# Shaping a minibinder for a DUF4878 protein

The target is a DUF4878 domain-containing protein: MNKLKHLLLVSLIIPFMMSCSSKRSPEATVEAFVEAVNSRNWDEAKALSSEESAATINILSGFGSEGDGEVISIDINEEATKITGDTAAVSGKDQNNMEMVYELIMEDGQWKVHVPMDKMFGGSMEK

The starting design is a 65-residue minibinder: SRERAKEALEELFERFREYLRRNGFSKEEKRYKAEYFFRKLRMGFPPYADAYEEEIEREFEDVLQ

Modelled complex:
Amino acid sequence: MNKLKHLLLVSLIIPFMMSCSSKRSPEATVEAFVEAVNSRNWDEAKALSSEESAATINILSGFGSEGDGEVISIDINEEATKITGDTAAVSGKDQNNMEMVYELIMEDGQWKVHVPMDKMFGGSMEK
Amino acid sequence: SRERAKEALEELFERFREYLRRNGFSKEEKRYKAEYFFRKLRMGFPPYADAYEEEIEREFEDVLQ
Repeated sequence: MNKLKHLLLVSLIIPFMMSCSSKRSPEATVEAFVEAVNSRNWDEAKALSSEESAATINILSGFGSEGDGEVISIDINEEATKITGDTAAVSGKDQNNMEMVYELIMEDGQWKVHVPMDKMFGGSMEK
Repeated sequence: SRERAKEALEELFERFREYLRRNGFSKEEKRYKAEYFFRKLRMGFPPYADAYEEEIEREFEDVLQ
């Protein structure tokens, strides 16, 4: 009796431990984020982005509710990737062949796309 | 839906207006910040900016008035 219950408990723990993943690269994170947005998987898009980016993803989900937006893409230039401590920048050409830069931060041991709304509002003026 | 997209646009501009208000920018500074923000929006979210370009431009001009 008690042996069977111990075996069931151990078998449940082992699959959970095997699901621990290694850290993905900044480039792989950006590709996964782009795929999540194209699939309208907003929960996954938030999981791949920083906590401060949640408001941005919520706004993006509202735009995407029309269902007729373009498919986004990035042709990543891996040679241009910059990693500085807990920040990274992934560069490439977007779906319109224009330069695009994704910024990332390290959060909870994982690279996260970092697009907070306040960064979108900033400018080069000295105020 | 179009209603959801408009709600998202309204939230976006509400957040931008709050940013302008809490920083106390002059009218000239507000225009500079608004032009910068619009450019970044088109560059950062191209498919969505392109889909609603006229609506974004109209709302943007209303914010500056």

The site has two main parts. One runs from the target's Ala55 to Glu70, where a helix carrying Ile59 and Phe63 leads into a loop rich in glycines and acidic residues. The other surrounds the target's Phe121 and includes Met117, Asp118 and Met120. The binder meets them with three helices. Every residue named here from 55 upward is the target's, and lower numbers are the binder's.

The structures and binding effects, however plausible, are computed predictions and have not been measured.

## The target's two phenylalanines

What is the predicted binding outcome of Y48M? Binding improves in the model, making this the best design so far. On the binder's third helix, Tyr48 rests against the target's Phe63, and methionine keeps that partner. The contacts alone do not explain the gain, though a flexible, nonpolar chain may fit against the ring more easily than a rigid tyrosine.

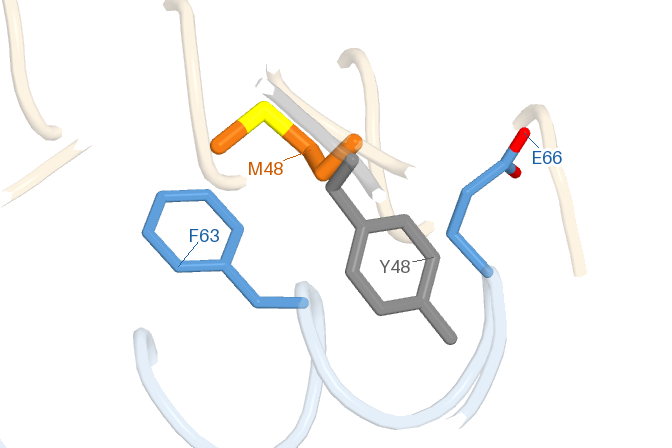
Y48M near Phe63 and Glu66, with the old binder overlaid on the new pose, the old side chain gray, the new one orange and target residues blue. Each close-up shows one of several predicted models, with close polar atoms joined by dashes; the text counts only contacts that most of the models share.

Is Y19F+A51R+Y52F expected to raise or lower affinity? It is expected to raise it, and all three substitutions carry forward. On the first helix, Phe19 lies against the target's Asp118 and Phe121, as tyrosine did. On the third, Ala51 only grazes Glu66, whereas arginine lies along it and forms a salt bridge. Next door, Phe52 gives up tyrosine's faint contact with that glutamate. The new charge pair is a plausible contributor, but this trial cannot separate the three effects.

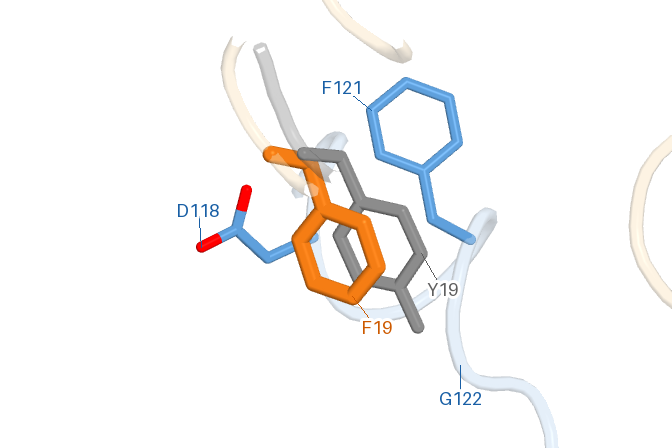
Y19F beside the target's Asp118, Phe121 and Gly122.

Is R15Y harmful or helpful to the complex? Neither: it is predicted to be roughly neutral, so Arg15 stays. This first-helix arginine leans on the target's Met117 and Phe121. Tyrosine keeps both and also reaches Ala55, which suggests that arginine's long carbon stem already covers the patch adequately.

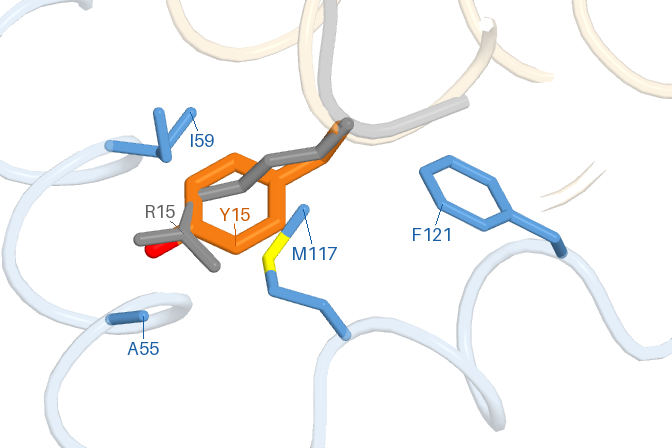
R15Y among the target's Ala55, Ile59, Met117 and Phe121.

## The edge of the second helix

How does M43K affect binding? Predicted binding is about the same, and the substitution is set aside. The binder's Met43 just brushes the target's Met98, and lysine finds no lasting partner. A position this peripheral can probably leave a charge out in the water.

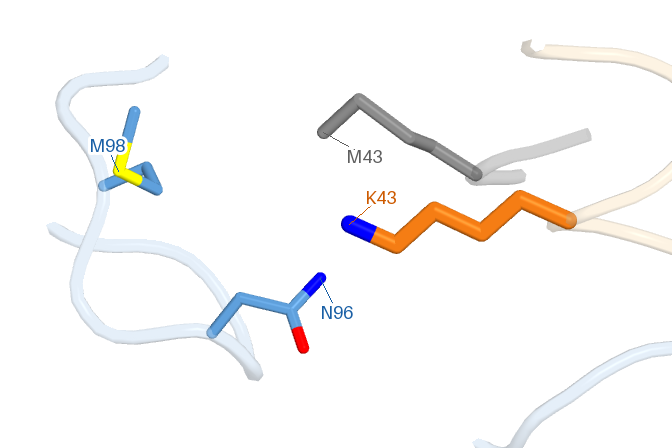
M43K near the target's Asn96 and Met98.

Should Y32T enhance or reduce affinity? It is expected to do neither, so Tyr32 remains. In this comparison, neither tyrosine nor threonine stays in contact with the target, so there seems to be little to lose by removing the ring.

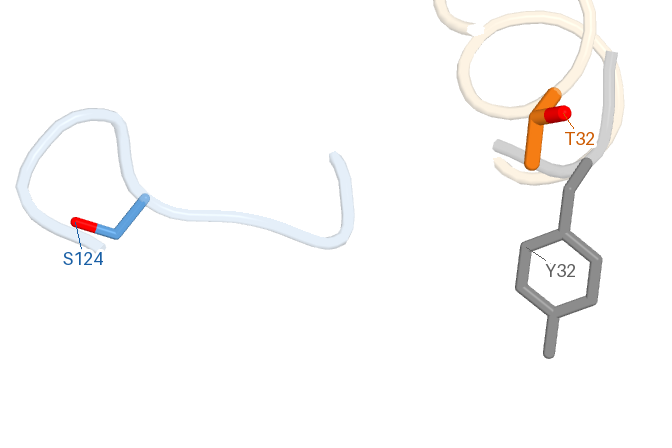
Y32T with the target's Ser124.

Does Y36Q help or harm the complex? The modelled effect is roughly neutral, and the best design so far stands. Tyr36 lies against the target's Phe121 and Gly122. Glutamine lets go of both, and the binder's Arg15 also loses its contact with Met117. These contacts apparently contribute little.

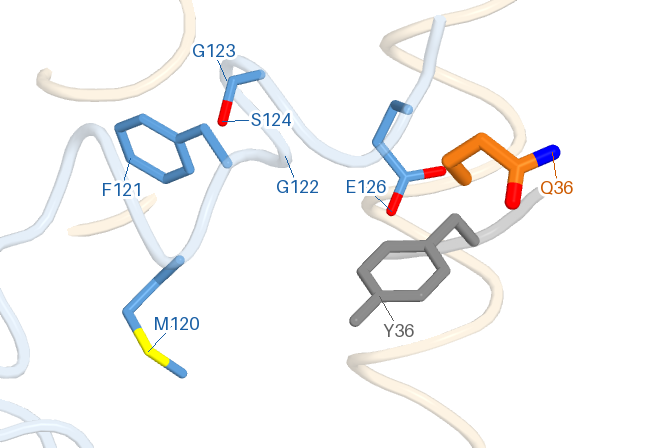
Y36Q beside the target's stretch from Met120 to Ser124, along with Glu126.

## Around Phe121 and Ile59

What happens to binding with R15H? It is essentially unchanged in the prediction, and arginine is retained. Histidine touches the same target residues, Met117 and Phe121. As with tyrosine, the result suggests that position 15 does not need a permanent positive charge.

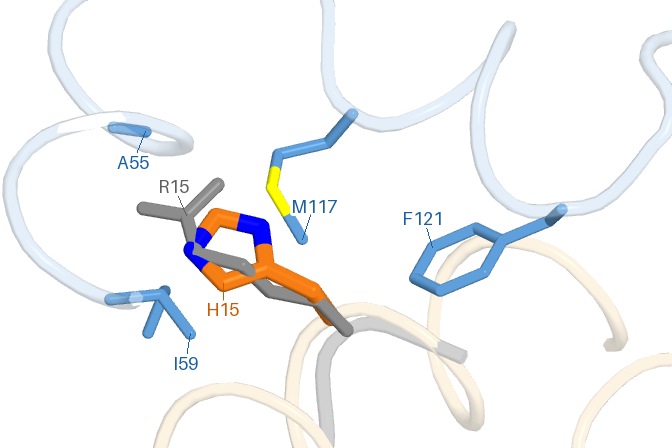
R15H facing the target's Ala55, Ile59, Met117 and Phe121.

Is R22P+F25N+K33L likely to strengthen or weaken binding? It is expected to weaken it greatly, and is dropped. Beforehand, Arg22 forms a salt bridge with the target's Asp118, Phe25 sits in a loop without a regular target partner, and Lys33 skims Phe121, Gly122 and Glu126. The variant cannot be placed reliably on the target, so its contacts are unknown. Proline removes the charge and may disrupt the first helix, although the other two substitutions could also unsettle the fold.

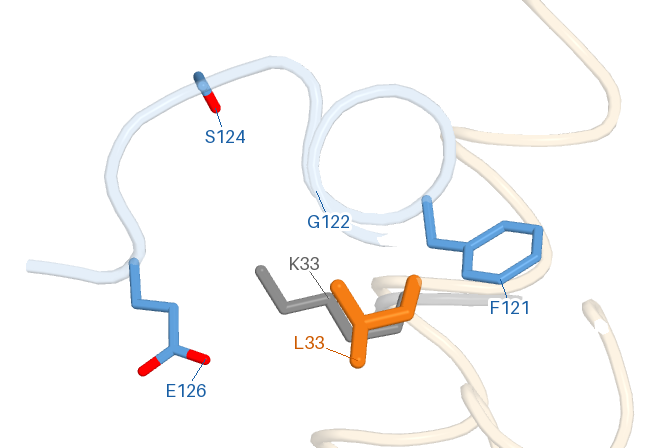
K33L overlaid on the earlier pose, near the target's Phe121, Gly122, Ser124 and Glu126.

Is R15L+R51A good or bad for the complex? It is predicted to be harmful, so both arginines stay. Leu15 keeps the target's Phe121 but loses Met117, while Ala51 gives up both the packing and the salt bridge with Glu66. Since position 15 has tolerated other side chains, suspicion falls on the loss of Arg51, but leucine may share the blame.

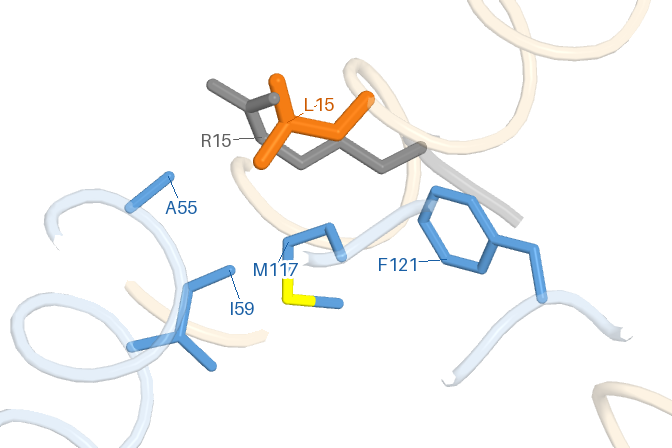
R15L with the target's Ala55, Ile59, Met117 and Phe121.

What does A8E do to binding? Predicted binding is severely impaired, and alanine stays. From the first helix, Ala8 nestles against the target's Ile59, Gly62 and Phe63, where glycine's lack of a side chain allows a close approach. With glutamate, no trustworthy complex emerges. A longer, charged group probably finds neither room nor enough water in this tight, nonpolar spot.

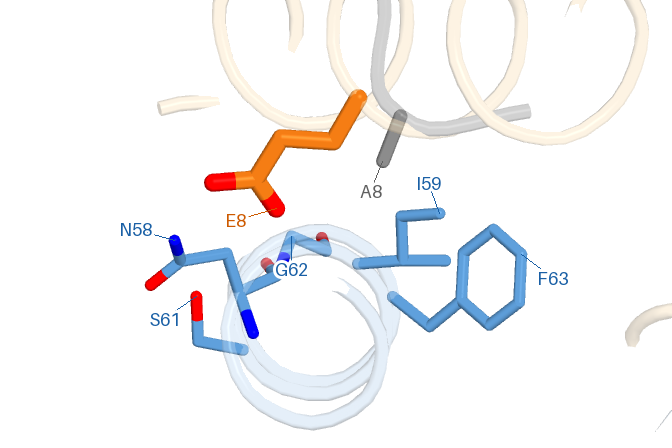
A8E overlaid on the earlier pose, by the target's Ile59, Gly62 and Phe63.

Would F37Y be expected to increase or decrease affinity? The expectation is a decrease, and it is not kept. On the second helix, Phe37 meets the target's Phe121. Tyrosine preserves that contact and adds Met120, yet fares worse. Its hydroxyl may crowd the site or be costly to bury among nonpolar side chains.

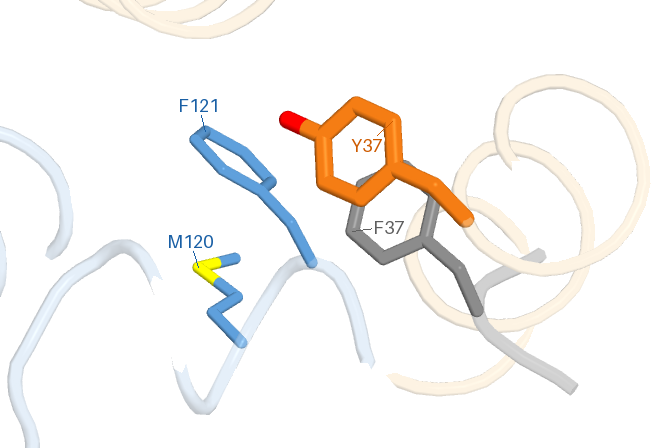
F37Y next to the target's Met120 and Phe121.

Does A8G+E11Y+F16Y harm the complex or help it? The model finds it very harmful, and the set is discarded. All three positions are on the first helix: Ala8 fits against the target around Gly62, Glu11 touches Ile59, and Phe16 touches Phe121. The variant's placement is too uncertain to show new contacts. Glycine could loosen the helix, Tyr11 adds bulk, and Tyr16 brings a hydroxyl toward nonpolar surface, so any of them might be responsible.

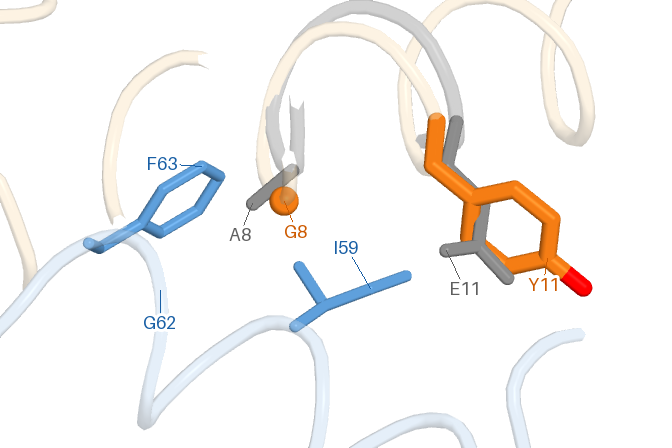
A8G+E11Y overlaid on the earlier pose, with the target's Ile59, Gly62 and Phe63.

How does binding respond to R15F+K33H? It is predicted to stay about level, and neither substitution is adopted. Phe15 adds the target's Ala55 and Ile59 to arginine's partners, and His33 settles against Met125 in place of lysine's glancing contacts. Meanwhile, the binder's Phe19 loses its packing with Asp118, as does Arg51 with Glu66. The gains and losses may cancel.

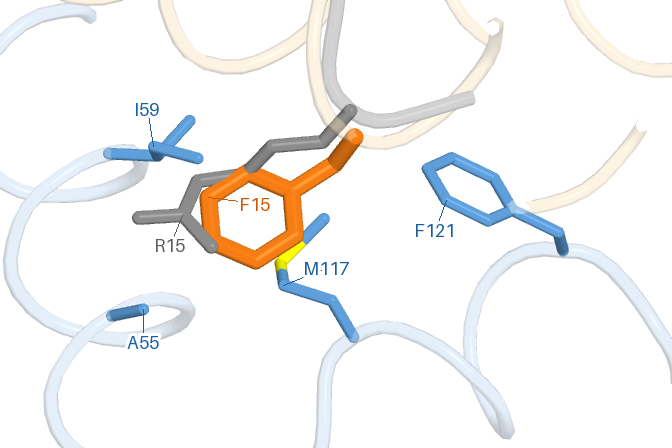
R15F amid the target's Ala55, Ile59, Met117 and Phe121.

## The target's acidic loop

Is Y36F+G44S expected to enhance or reduce affinity? It is expected to enhance it, and both substitutions join the best design so far. Phe36 loses tyrosine's contacts with the target's Phe121 and Gly122. At the end of the second helix, Gly44 hardly reaches Glu70, but Ser44 makes a backbone-to-backbone hydrogen bond with it. Nearby, the binder's Phe45 gains contact with Gly69, Pro47 with Gly67, and Met48 with Glu66.

Serine is less flexible than glycine and may hold this corner of the binder in a shape that matches the loop. That remains an inference, because neither substitution is tried alone.

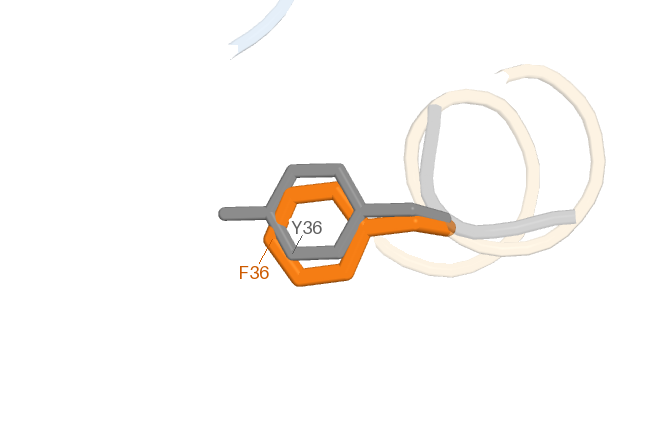
Y36F with the old binder overlaid on the new pose and no target residue near enough to draw.

Is F45V+M48T helpful or harmful? It is predicted to do great harm, and is rejected. The binder's loop residue Phe45 spans the target's Leu60, Phe63 and Gly69, while Met48 covers Phe63 and Glu66. The variant yields no dependable bound arrangement. Valine and threonine are both short and branch near the backbone, so together they probably leave Phe63 poorly covered.

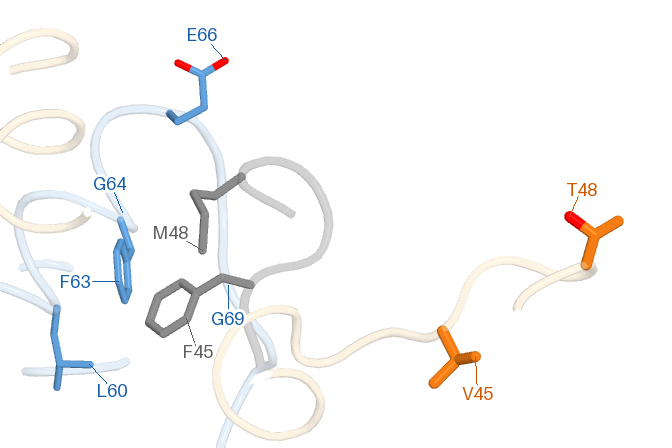
F45V+M48T overlaid on the earlier pose, near the target's Leu60, Phe63, Glu66 and Gly69.

## The side chains flanking Phe121

What is the binding outcome of F37L? Predicted binding improves, and leucine carries forward. Leu37 touches the target's Phe121 just as phenylalanine did, and the binder's Phe45 gains a contact with Gly64. Taken with the tyrosine result, this suggests that a compact nonpolar side chain at 37 lets the surfaces settle together better than a ring does.

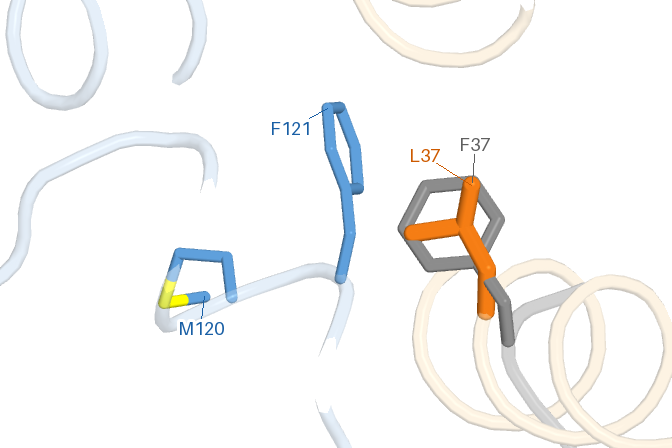
F37L beside the target's Met120 and Phe121.

Should F19V+Y32F+L37F raise or lower affinity? It is expected to lower it sharply, so the best design so far is unchanged. Before the substitutions, Phe19 lies across the target's Asp118 and Phe121, Tyr32 now touches Met125, and Leu37 meets Phe121. Afterward, the model cannot position the binder with confidence. Restoring Phe37 undoes a favorable step, and valine at 19 has less reach and suits a helix less well, but their shares of the loss, and that of Phe32, are unknown.

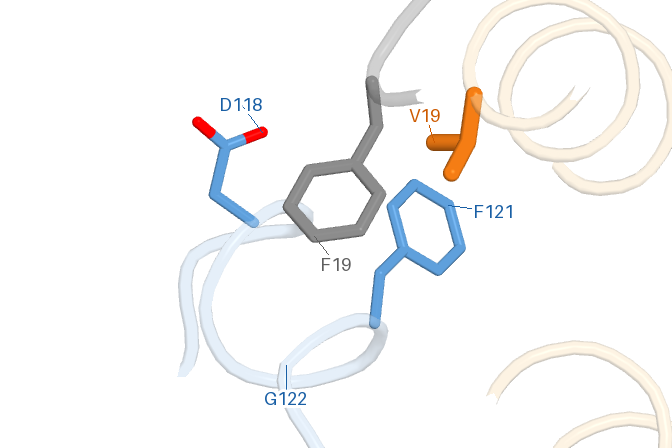
F19V overlaid on the earlier pose, by the target's Asp118, Phe121 and Gly122.

Does the complex gain or suffer from F16W+L37Y+K40R? It suffers badly in the prediction, and none of the three is kept. Phe16 and Leu37 both press on the target's Phe121, while Lys40 lightly touches Met120. There is no reliable structure from which to read the new contacts. Enlarging two neighbors of Phe121 may overcrowd it, in line with the earlier result for Tyr37, though Arg40 cannot be ruled out.

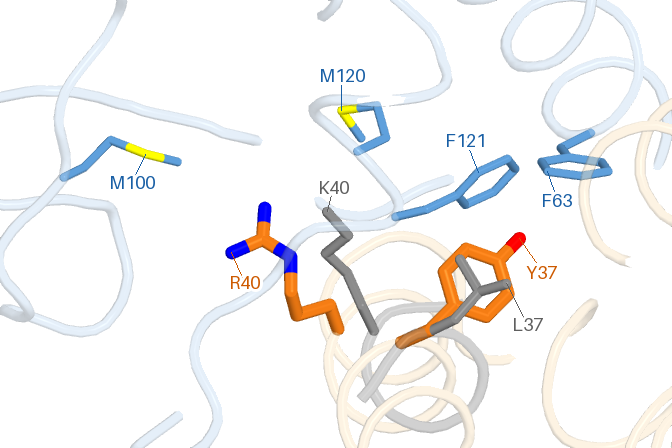
L37Y+K40R overlaid on the earlier pose, with the target's Phe63, Met100, Met120 and Phe121.

## The rim at Glu70 and Ile59

How does E11V+R39W+S44R change binding? Modelled binding is impaired, and the set is left out. Val11 keeps glutamate's contact with the target's Ile59, and position 39 has no consistent partner as either arginine or tryptophan. Arg44 retains the backbone hydrogen bond to Glu70 and adds packing and a salt bridge there. Elsewhere, the binder's Lys40 gains a hydrogen bond to the backbone of Met120, while Phe45 loses Gly64.

These mostly added contacts do not explain the decline. A valine within a helix or an exposed tryptophan might carry costs of its own.

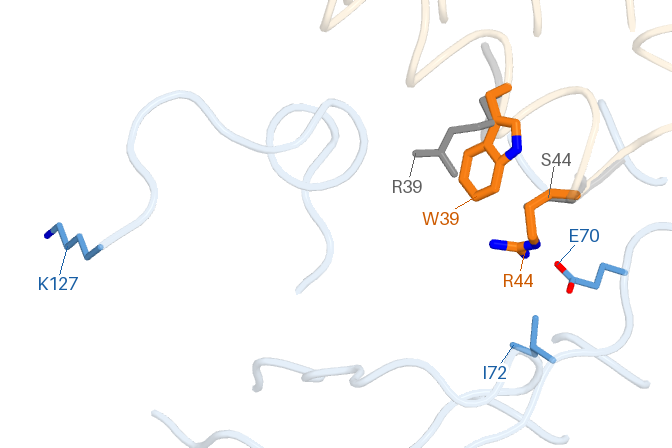
R39W+S44R with the target's Glu70, Ile72 and Lys127.

## The whole interface

The best design overall carries Y19F+Y36F+F37L+G44S+Y48M+A51R+Y52F and is predicted to bind far better than the start, with a confidently modelled interface.

Its sequence is: SRERAKEALEELFERFREFLRRNGFSKEEKRYKAEFLFRKLRMSFPPMADRFEEEIEREFEDVLQ

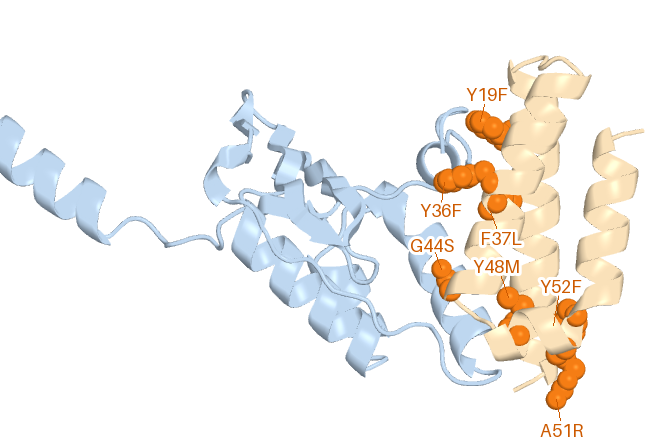
The final complex, with the target pale blue, the binder pale orange and side chains that differ from the start as orange spheres.

The predictions favor a binder that surrounds the target's two phenylalanines with well-fitted nonpolar side chains. Phe63 is covered by the binder's Leu9, Leu12, Leu41, Phe45 and Met48, with a small alanine at 8 where the helices come close. Phe121 is held by Leu12, Phe16, Phe19 and Leu37. Single substitutions support methionine over tyrosine at 48, and leucine over phenylalanine or tyrosine at 37.

Around that core, the favored design answers the target's acidic residues. Arg22 pairs with Asp118, Arg51 pairs with Glu66, and the backbone of Ser44 bonds to that of Glu70, although these positions are only tested alongside others. Positions 15, 32, 36 and 43 appear more forgiving.

The predictions argue against glutamate at 8 and tyrosine at 37. Less directly, they warn against proline at 22, shortening the side chains at 19, 45 and 48, and adding bulk at 16. Extra contacts are not enough on their own: the models of this target prefer a snug nonpolar fit, bordered by matching charges and backbone hydrogen bonds.